# A nanobody interface on Pepyhexavirus Gp062

The nanobody studied here covers a largely helical surface of Gp062, a Pepyhexavirus protein. One helix presents nonpolar side chains among lysines and arginines, while a nearby loop and a second, tryptophan-bearing helix extend the site. All structures and binding effects described here are predicted by computation, and none is measured in the laboratory.

Target sequence: MTDAEPPIVGTAVTLEDKERWRKNHKNKLAIRKMNRKMINGRLTSTLLQEHGTPSGYNNWFCRCIPCTQAYNGRKRDNRKKRRR

Starting nanobody: QVQLVESGGGLVQAGGSLRLSCAASGATSGVKLWTWFRQAPGKEREFVAAVRSSGGSTTYLPSVKGRFTISRDNAKNTVYLQMSSLKPEDTAVYYCGGVRLPRDDPNDFDIYWGQGTQVTVSS

Predicted complex (target, then binder):
């Protein structure tokens, strides 16, 4: 059983379920934040295998130049996205 | 789908050393990060150390840096935590964890936990 899923499906969420989900969130936050190092003045994720993605910036809190540039480029592209 | 079993805990005097082991089995090829957390009585579980599956990069809680070493033996599918210069405040249940990225949610990950091993450091 992973920390990502509640054990009870389709019924009211118990206080124990809420507390388990809070603890799971805290553990995941610690992993994302603790696995960064200052590299060239930027807090950089050491967990990512491939930097230069908006996900690296948003979900892994990586602020290296490639991840920052990917995030800024995706924001620019999303603002310019048109309907197809 | 990843099973983790910790061992090597025990009672040790302050200043002493202890080596924890974490045997991993199951779908371990997808694990990106191996980690140790600990939980002292009355406290929340806290990050202690991590090692990346590729390249071996390590990260430590500042209060244990220089005293604890995380390592991995790929051939044995085992993660270690070598603890030295132990202090009473290191007393806790130590949990081994494995981090996988699920296919269905690229913005999240799963953590698999062992059941923990007790470390007690007497003054």
């Amino acid at each position: 059983m992973t920390d990502a899923e509640p054990p009870i499906v389709g019924t009211a969420v118990t206080l124990e379920d809420k507390e388990r989900w809070r603890k799971n969130h805290k553990n995941k936050l610690a992993i994302r934040k603790m696995n960064r190092k200052m590299i060239n003045g930027r807090l950089t994720s050491t967990l990512l295998q491939e930097h230069g993605t908006p996900s690296g910036y948003n979900n892994w809190f990586c602020r290296c130049i490639p991840c920052t540039q990917a995030y800024n480029g995706r924001k620019r592209d999303n603002r310019k996205k048109r309907r197809r | 789908q990843v099973q983790l079993v910790e061992s090597g805990g025990g009672l040790v005097q302050a200043g002493g050393s202890l080596r924890l082991s974490c045997a991993a089995s199951g779908a371990t090829s997808g694990v990106k990060l191996w980690t140790w957390f600990r939980q002292a009585p009355g406290k929340e579980r806290e990050f202690v150390a991590a090692v990346r599956s590729s390249g071996g990069s390590t990260t430590y809680l500042p209060s244990v840096k220089g005293r604890f070493t995380i390592s991995r033996d790929n051939a044995k599918n085992t993660v270690y935590l070598q603890m030295s210069s132990l202090k009473p405040e290191d007393t806790a249940v130590y949990y081994c964890g494995g981090v996988r990225l699920p296919r269905d949610d690229p913005n999240d990950f799963d953590i698999y936990w062992g059941q923990g091993t007790q470390v007690t450091v007497s003054s």

Residues are numbered sequentially along each chain, without an antibody numbering scheme. Every replacement is in the binder, and each mutant is compared with the baseline, the best design up to that point.

## The binder's loops around the target helix

The first mutant combines S to A at position 57 with Y to P at position 112, and is predicted to be a far poorer binder. In the baseline, S57 in CDR2 only grazes target K37, and Y112 in CDR3 has no stable partner. The mutant cannot be placed reliably on the target. Proline may distort the backbone at the end of CDR3, but the effects of the two replacements cannot be separated.

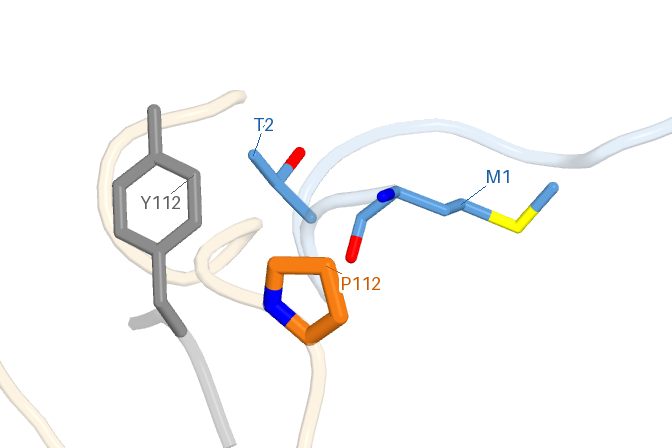
Y to P at position 112, overlaid on the baseline pose near target M1 and T2, with the old side chain gray, the new one orange and target residues blue. The close-ups each come from a single predicted structure, whose polar contacts are dashed; the text goes by what most predictions agree on, which may be fewer bonds.

Changing I to L at position 111 has essentially no net effect on predicted binding. I111 rests against target N27, K28 and I31. Leucine keeps the latter two, while binder L101 loses contact with target W60. The similar side chain appears tolerated, but it is not carried forward.

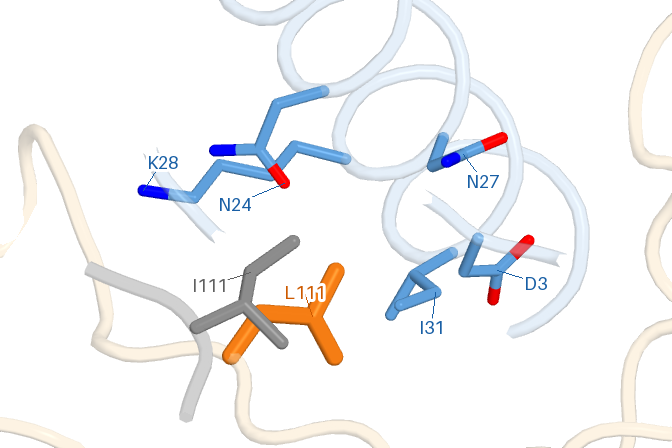
I to L at position 111, with target N27, K28 and I31.

For modelled binding, L to Y at position 33 is very harmful. L33, in CDR1, lies against target L47, whereas the mutant yields no dependable complex. A large ring with a polar hydroxyl may fit badly where two leucines meet.

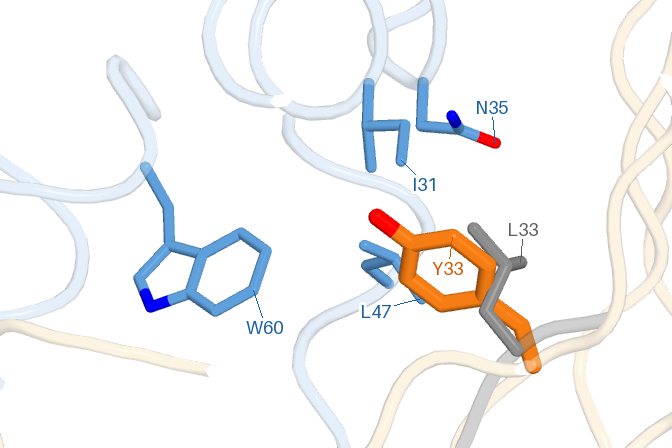
L to Y at position 33, overlaid on the baseline pose beside target I31, N35, L47 and W60.

T to Q at position 59 is expected to make the binder neither tighter nor looser. In CDR2, T59 hydrogen-bonds to target N35. The longer glutamine lies along target M34, N35 and K37 and bonds to the backbone of R36. The cost of ordering a flexible side chain may offset this wider contact, and threonine stays.

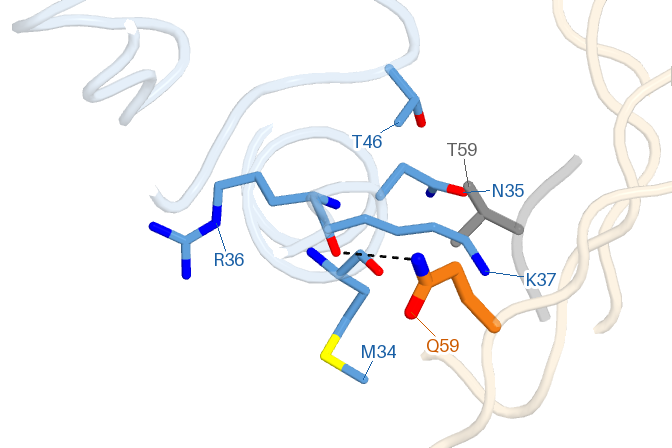
T to Q at position 59, with target M34, N35, R36 and K37.

Together, V to T at position 99 and I to L at position 111 are predicted to leave a much poorer binder. Both original CDR3 residues touch target I31, and the mutant has no reliable placement. Since L111 alone is tolerated, suspicion falls on threonine, which would bring a hydroxyl into a nonpolar contact, although a joint effect remains possible.

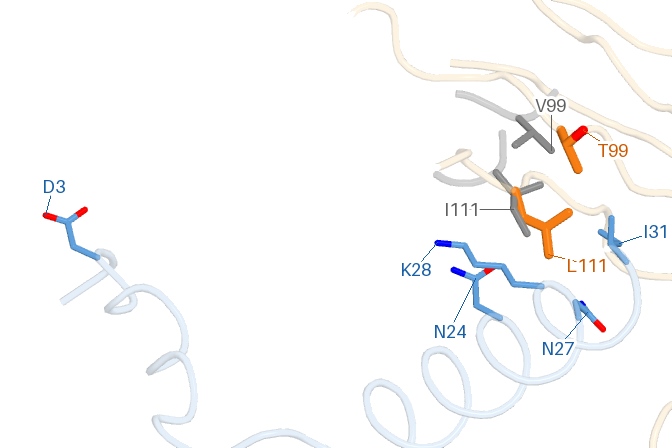
V to T at position 99 and I to L at position 111, with target N27, K28 and I31.

Replacing F with Y at position 109 impairs computed binding. F109, in CDR3, nestles among target K28, I31, R32 and W60 and forms a backbone hydrogen bond with K28. The mutant's contacts are too uncertain to describe, but this enclosure plausibly lacks room or a partner for the added hydroxyl.

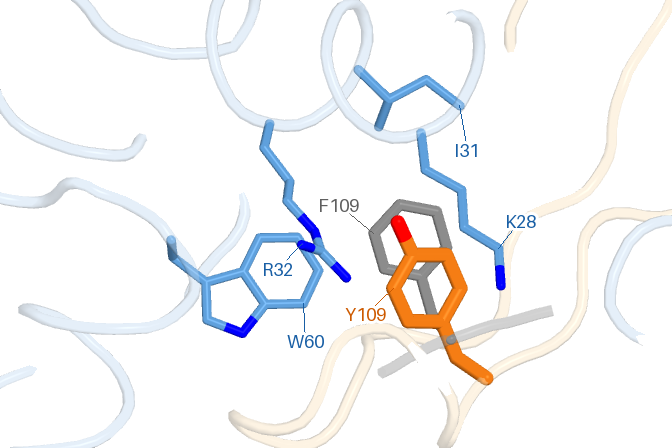
F to Y at position 109, overlaid on the baseline pose among target K28, I31, R32 and W60.

L to F at position 33 is harmful to predicted binding. No trustworthy arrangement replaces the leucine's contact with target L47. Because phenylalanine lacks tyrosine's hydroxyl and still fares badly, the bulk or shape of the ring is probably part of the problem. The starting design remains the baseline.

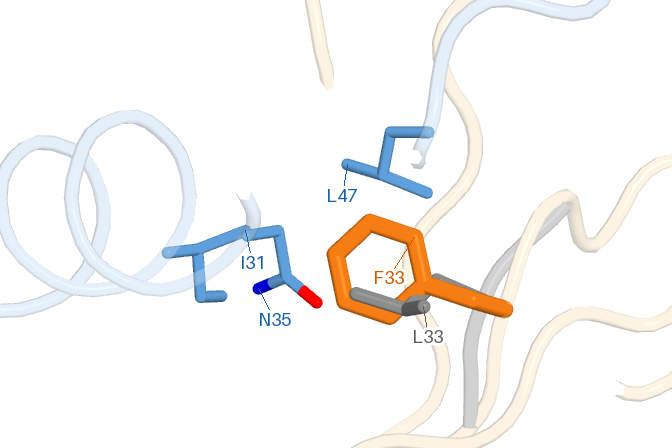
L to F at position 33, overlaid on the baseline pose beside target I31, N35 and L47.

## The flanks of the helix and the target's T46–Q49 loop

S to A at position 53, paired with D to N at position 108, is expected to make a tighter binder. Neither residue at position 53, in CDR2, has a steady target contact. In CDR3, D108 forms a salt bridge with target K28, which asparagine gives up without finding another partner. Meanwhile, binder N107 gains a hydrogen bond to target W60. The loop may settle more favorably, but neither replacement can take the credit alone. Both enter the baseline.

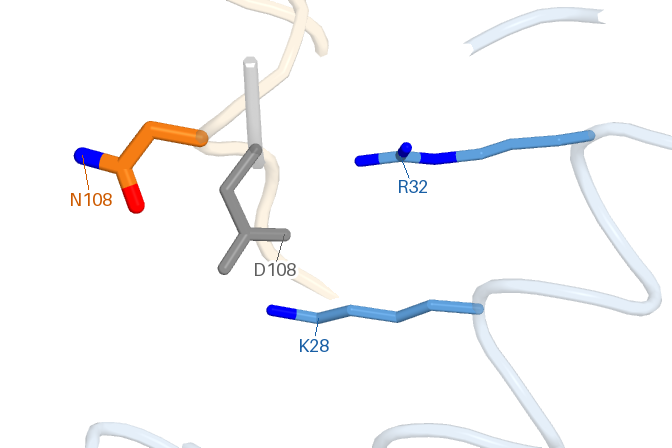
D to N at position 108, with target K28 and R32.

Against this new baseline, R to Y at position 52 is predicted to leave binding about unchanged. R52, in CDR2, hydrogen-bonds to the backbone of target T46. Tyrosine lies against T46 and L47, bonding to the former and to the backbone of the latter. Binder L101 also reaches target Q49, and binder N107 settles against target W60. These added contacts do not explain the lack of improvement, and the replacement is not kept.

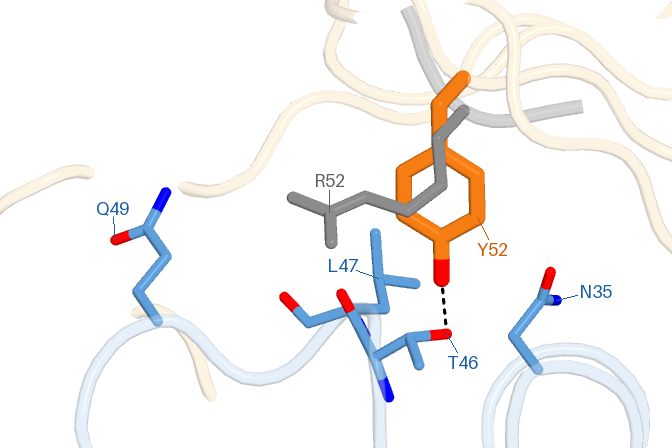
R to Y at position 52, with target T46, L47 and Q49.

When I changes to Y at position 111, modelled binding suffers. In the current baseline I111 touches target N27 and K28, and tyrosine adds I31. Elsewhere, however, binder E44 loses its salt bridge with target R22 and its packing against K26, binder T58 loses its backbone bond with target K37, and binder R45 approaches the like-charged target K23. The larger ring may gain local contact at the expense of the wider fit.

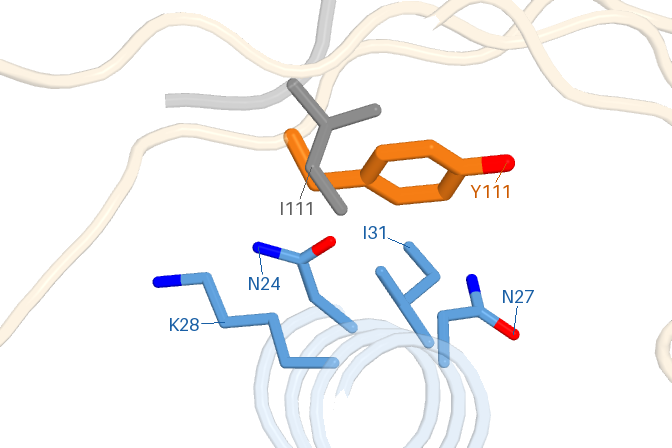
I to Y at position 111, with target N24, N27, K28 and I31.

For predicted binding, L to I at position 33 is severely detrimental. L33 now touches target I31, N35 and L47, whereas isoleucine retains only L47. The two side chains are isomers, so the loss points to shape: branching nearer the backbone seems to prevent the residue from spanning the target's helix and loop.

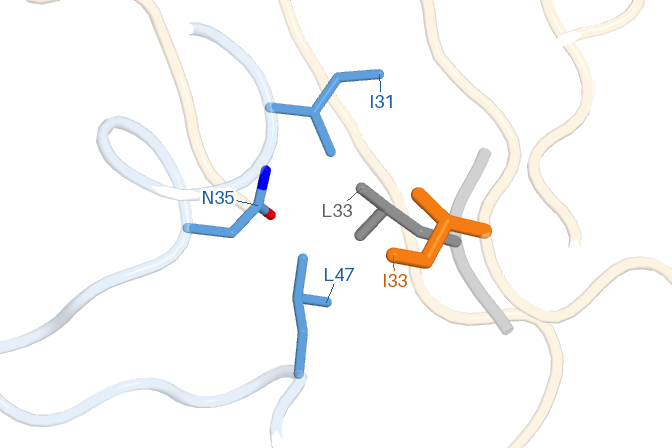
L to I at position 33, with target I31, N35 and L47.

R to L at position 52 is computed to tighten binding. Arginine's hydrogen bond to the target T46 backbone gives way to packing against T46 and L47. The gain comes even though binder E44 loses packing against target K26 and binder S57 loses a hydrogen bond to target K37. A compact nonpolar group may suit this loop better than either a charge or tyrosine's larger, partly polar ring. L52 joins the baseline.

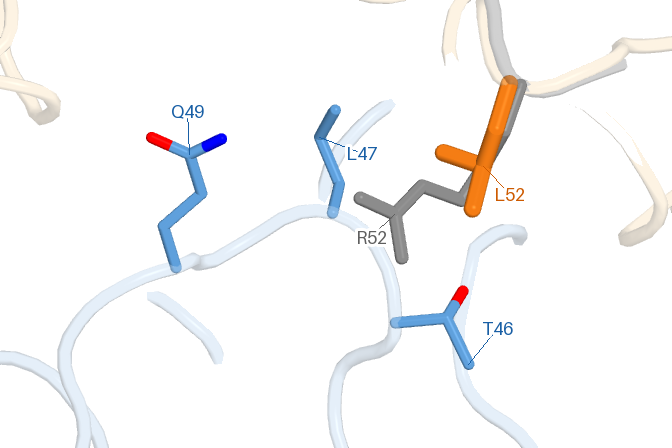
R to L at position 52, with target T46, L47 and Q49.

Repeated with L52 in place, L to Y at position 33 is again predicted to give a far poorer binder. Leucine bridges target I31, N35 and L47, while the tyrosine mutant has no credible bound arrangement. The intervening replacements apparently do nothing to accommodate the ring.

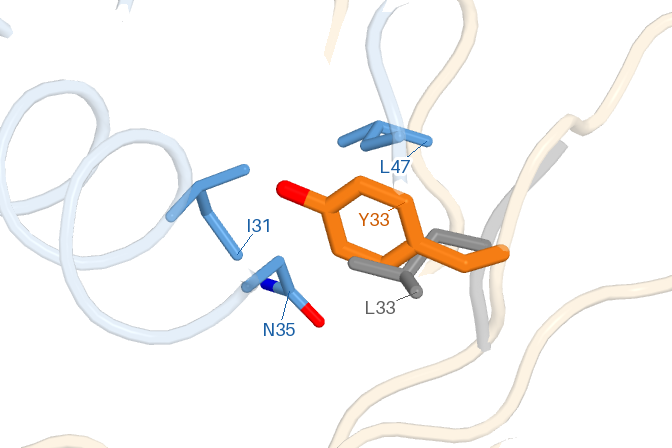
L to Y at position 33, overlaid on the baseline pose beside target I31, N35 and L47.

## The surface around target W60 and the adjoining loop

Changing K to Y at position 32 together with N to Y at position 107 weakens predicted binding. Binder K32, in CDR1, brushes target L47 and Q49, and tyrosine brushes only Q49. N107 makes a backbone hydrogen bond with target R32, bonds to S55 and W60, and rests on N59. Y107 lies against R32 and N59 with none of those bonds. Binder E44 regains packing against target K26, but binder L52, V99 and L101 lose contact with target T46, I31 and L47, respectively. The lost hydrogen bonds are a plausible cause, though neither replacement is tested alone.

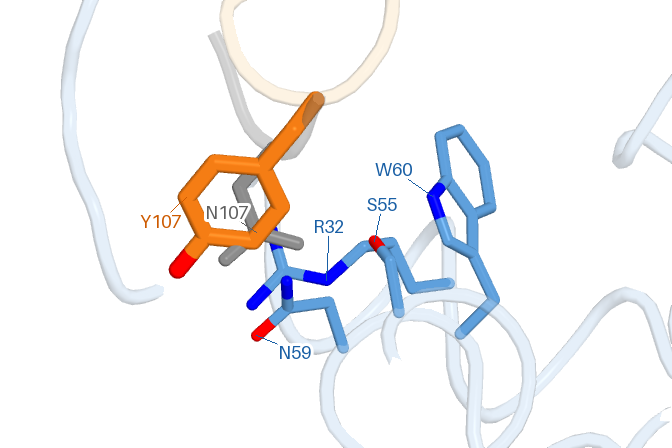
N to Y at position 107, with target R32, S55, N59 and W60.

F to H at position 109 does great harm to modelled binding. Histidine keeps the backbone bond and packing with target K28 and hydrogen-bonds to R32, but leaves I31 and W60. The binder shifts, so that its L33 and T35 part from target I31 and its L52 from target T46. New contacts from binder T59, I111 and W113 do not compensate. Taken with the tyrosine mutant, this suggests that the site favors a wholly nonpolar ring.

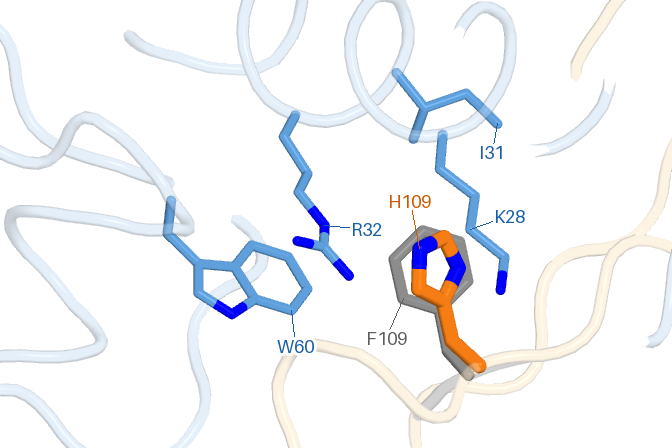
F to H at position 109, with target K28, I31, R32 and W60.

K to N at position 32 is expected to make a tighter binder. Both side chains only skim target L47 and Q49, so the contacts do not explain the gain. Removing a positive charge near a basic target might help, although the earlier double mutant also removes it and fares worse overall. N32 enters the baseline.

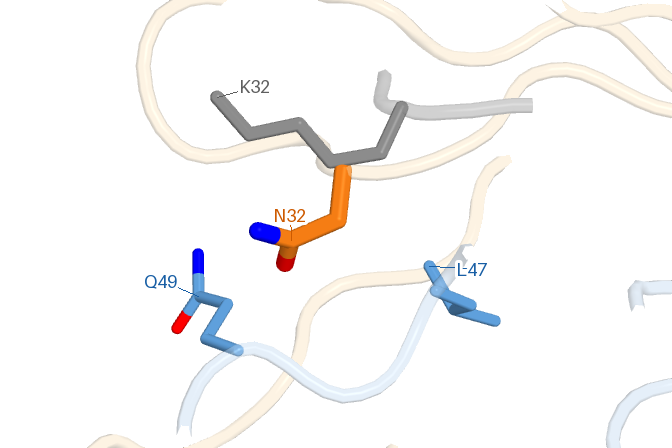
K to N at position 32, with target L47 and Q49.

L to K at position 52 is predicted to leave a poorer binder. Lysine abandons the packing against target T46 and L47 for a hydrogen bond to the T46 backbone, the same one arginine makes. This supports the inference that compact nonpolar contact is worth more here than that bond, and leucine stays.

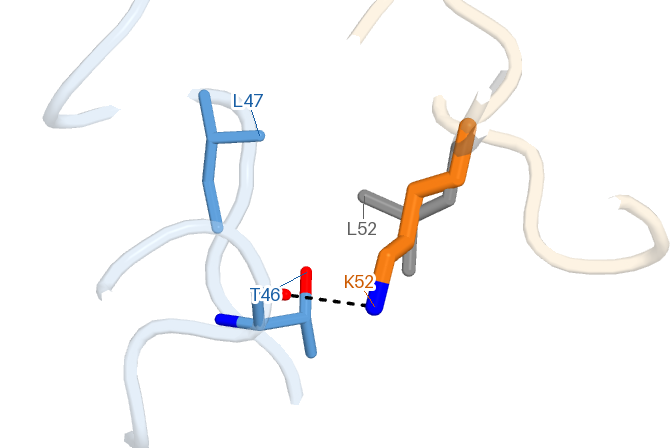
L to K at position 52, with target T46 and L47.

## The interface as a whole

The best design carries K to N at position 32, R to L at position 52, S to A at position 53 and D to N at position 108. It is predicted to bind far better than the starting nanobody, and its interface is modelled with confidence.

Final sequence: QVQLVESGGGLVQAGGSLRLSCAASGATSGVNLWTWFRQAPGKEREFVAAVLASGGSTTYLPSVKGRFTISRDNAKNTVYLQMSSLKPEDTAVYYCGGVRLPRDDPNNFDIYWGQGTQVTVSS

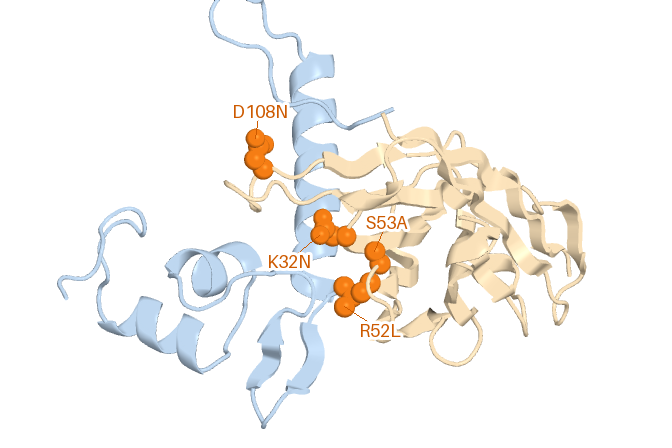
The final complex, with the target pale blue, the binder pale orange and the side chains that differ from the start shown as orange spheres.

The predictions favor a closely fitted nonpolar surface around target I31, supplied by binder L33, T35, F37, F47, V99 and F109. The clearest preferences are for leucine at position 33, which also reaches target L47, and phenylalanine at 109, which also reaches target W60. Leucine is the best residue tried at 52, against target T46 and L47, and either isoleucine or leucine serves at 111.

Polar contacts surround this core. Binder N107 bonds to target R32, S55 and W60 and appears worth preserving. Binder E44 forms salt bridges with target R22 and K26, and binder W113 engages the target's N-terminus, though neither position is tested. Asparagine is favored at binder position 32, while A53 and N108 are supported only as a pair.

The predictions disfavor aromatic rings or isoleucine at 33, polar rings at 109, tyrosine at 111 and long cationic side chains at 52. Double mutants also cast doubt on threonine at 99, tyrosine at 107 and proline at 112. On this surface, additional contacts alone do not ensure better predicted binding, and the gains come from replacements that leave the core around target I31 intact.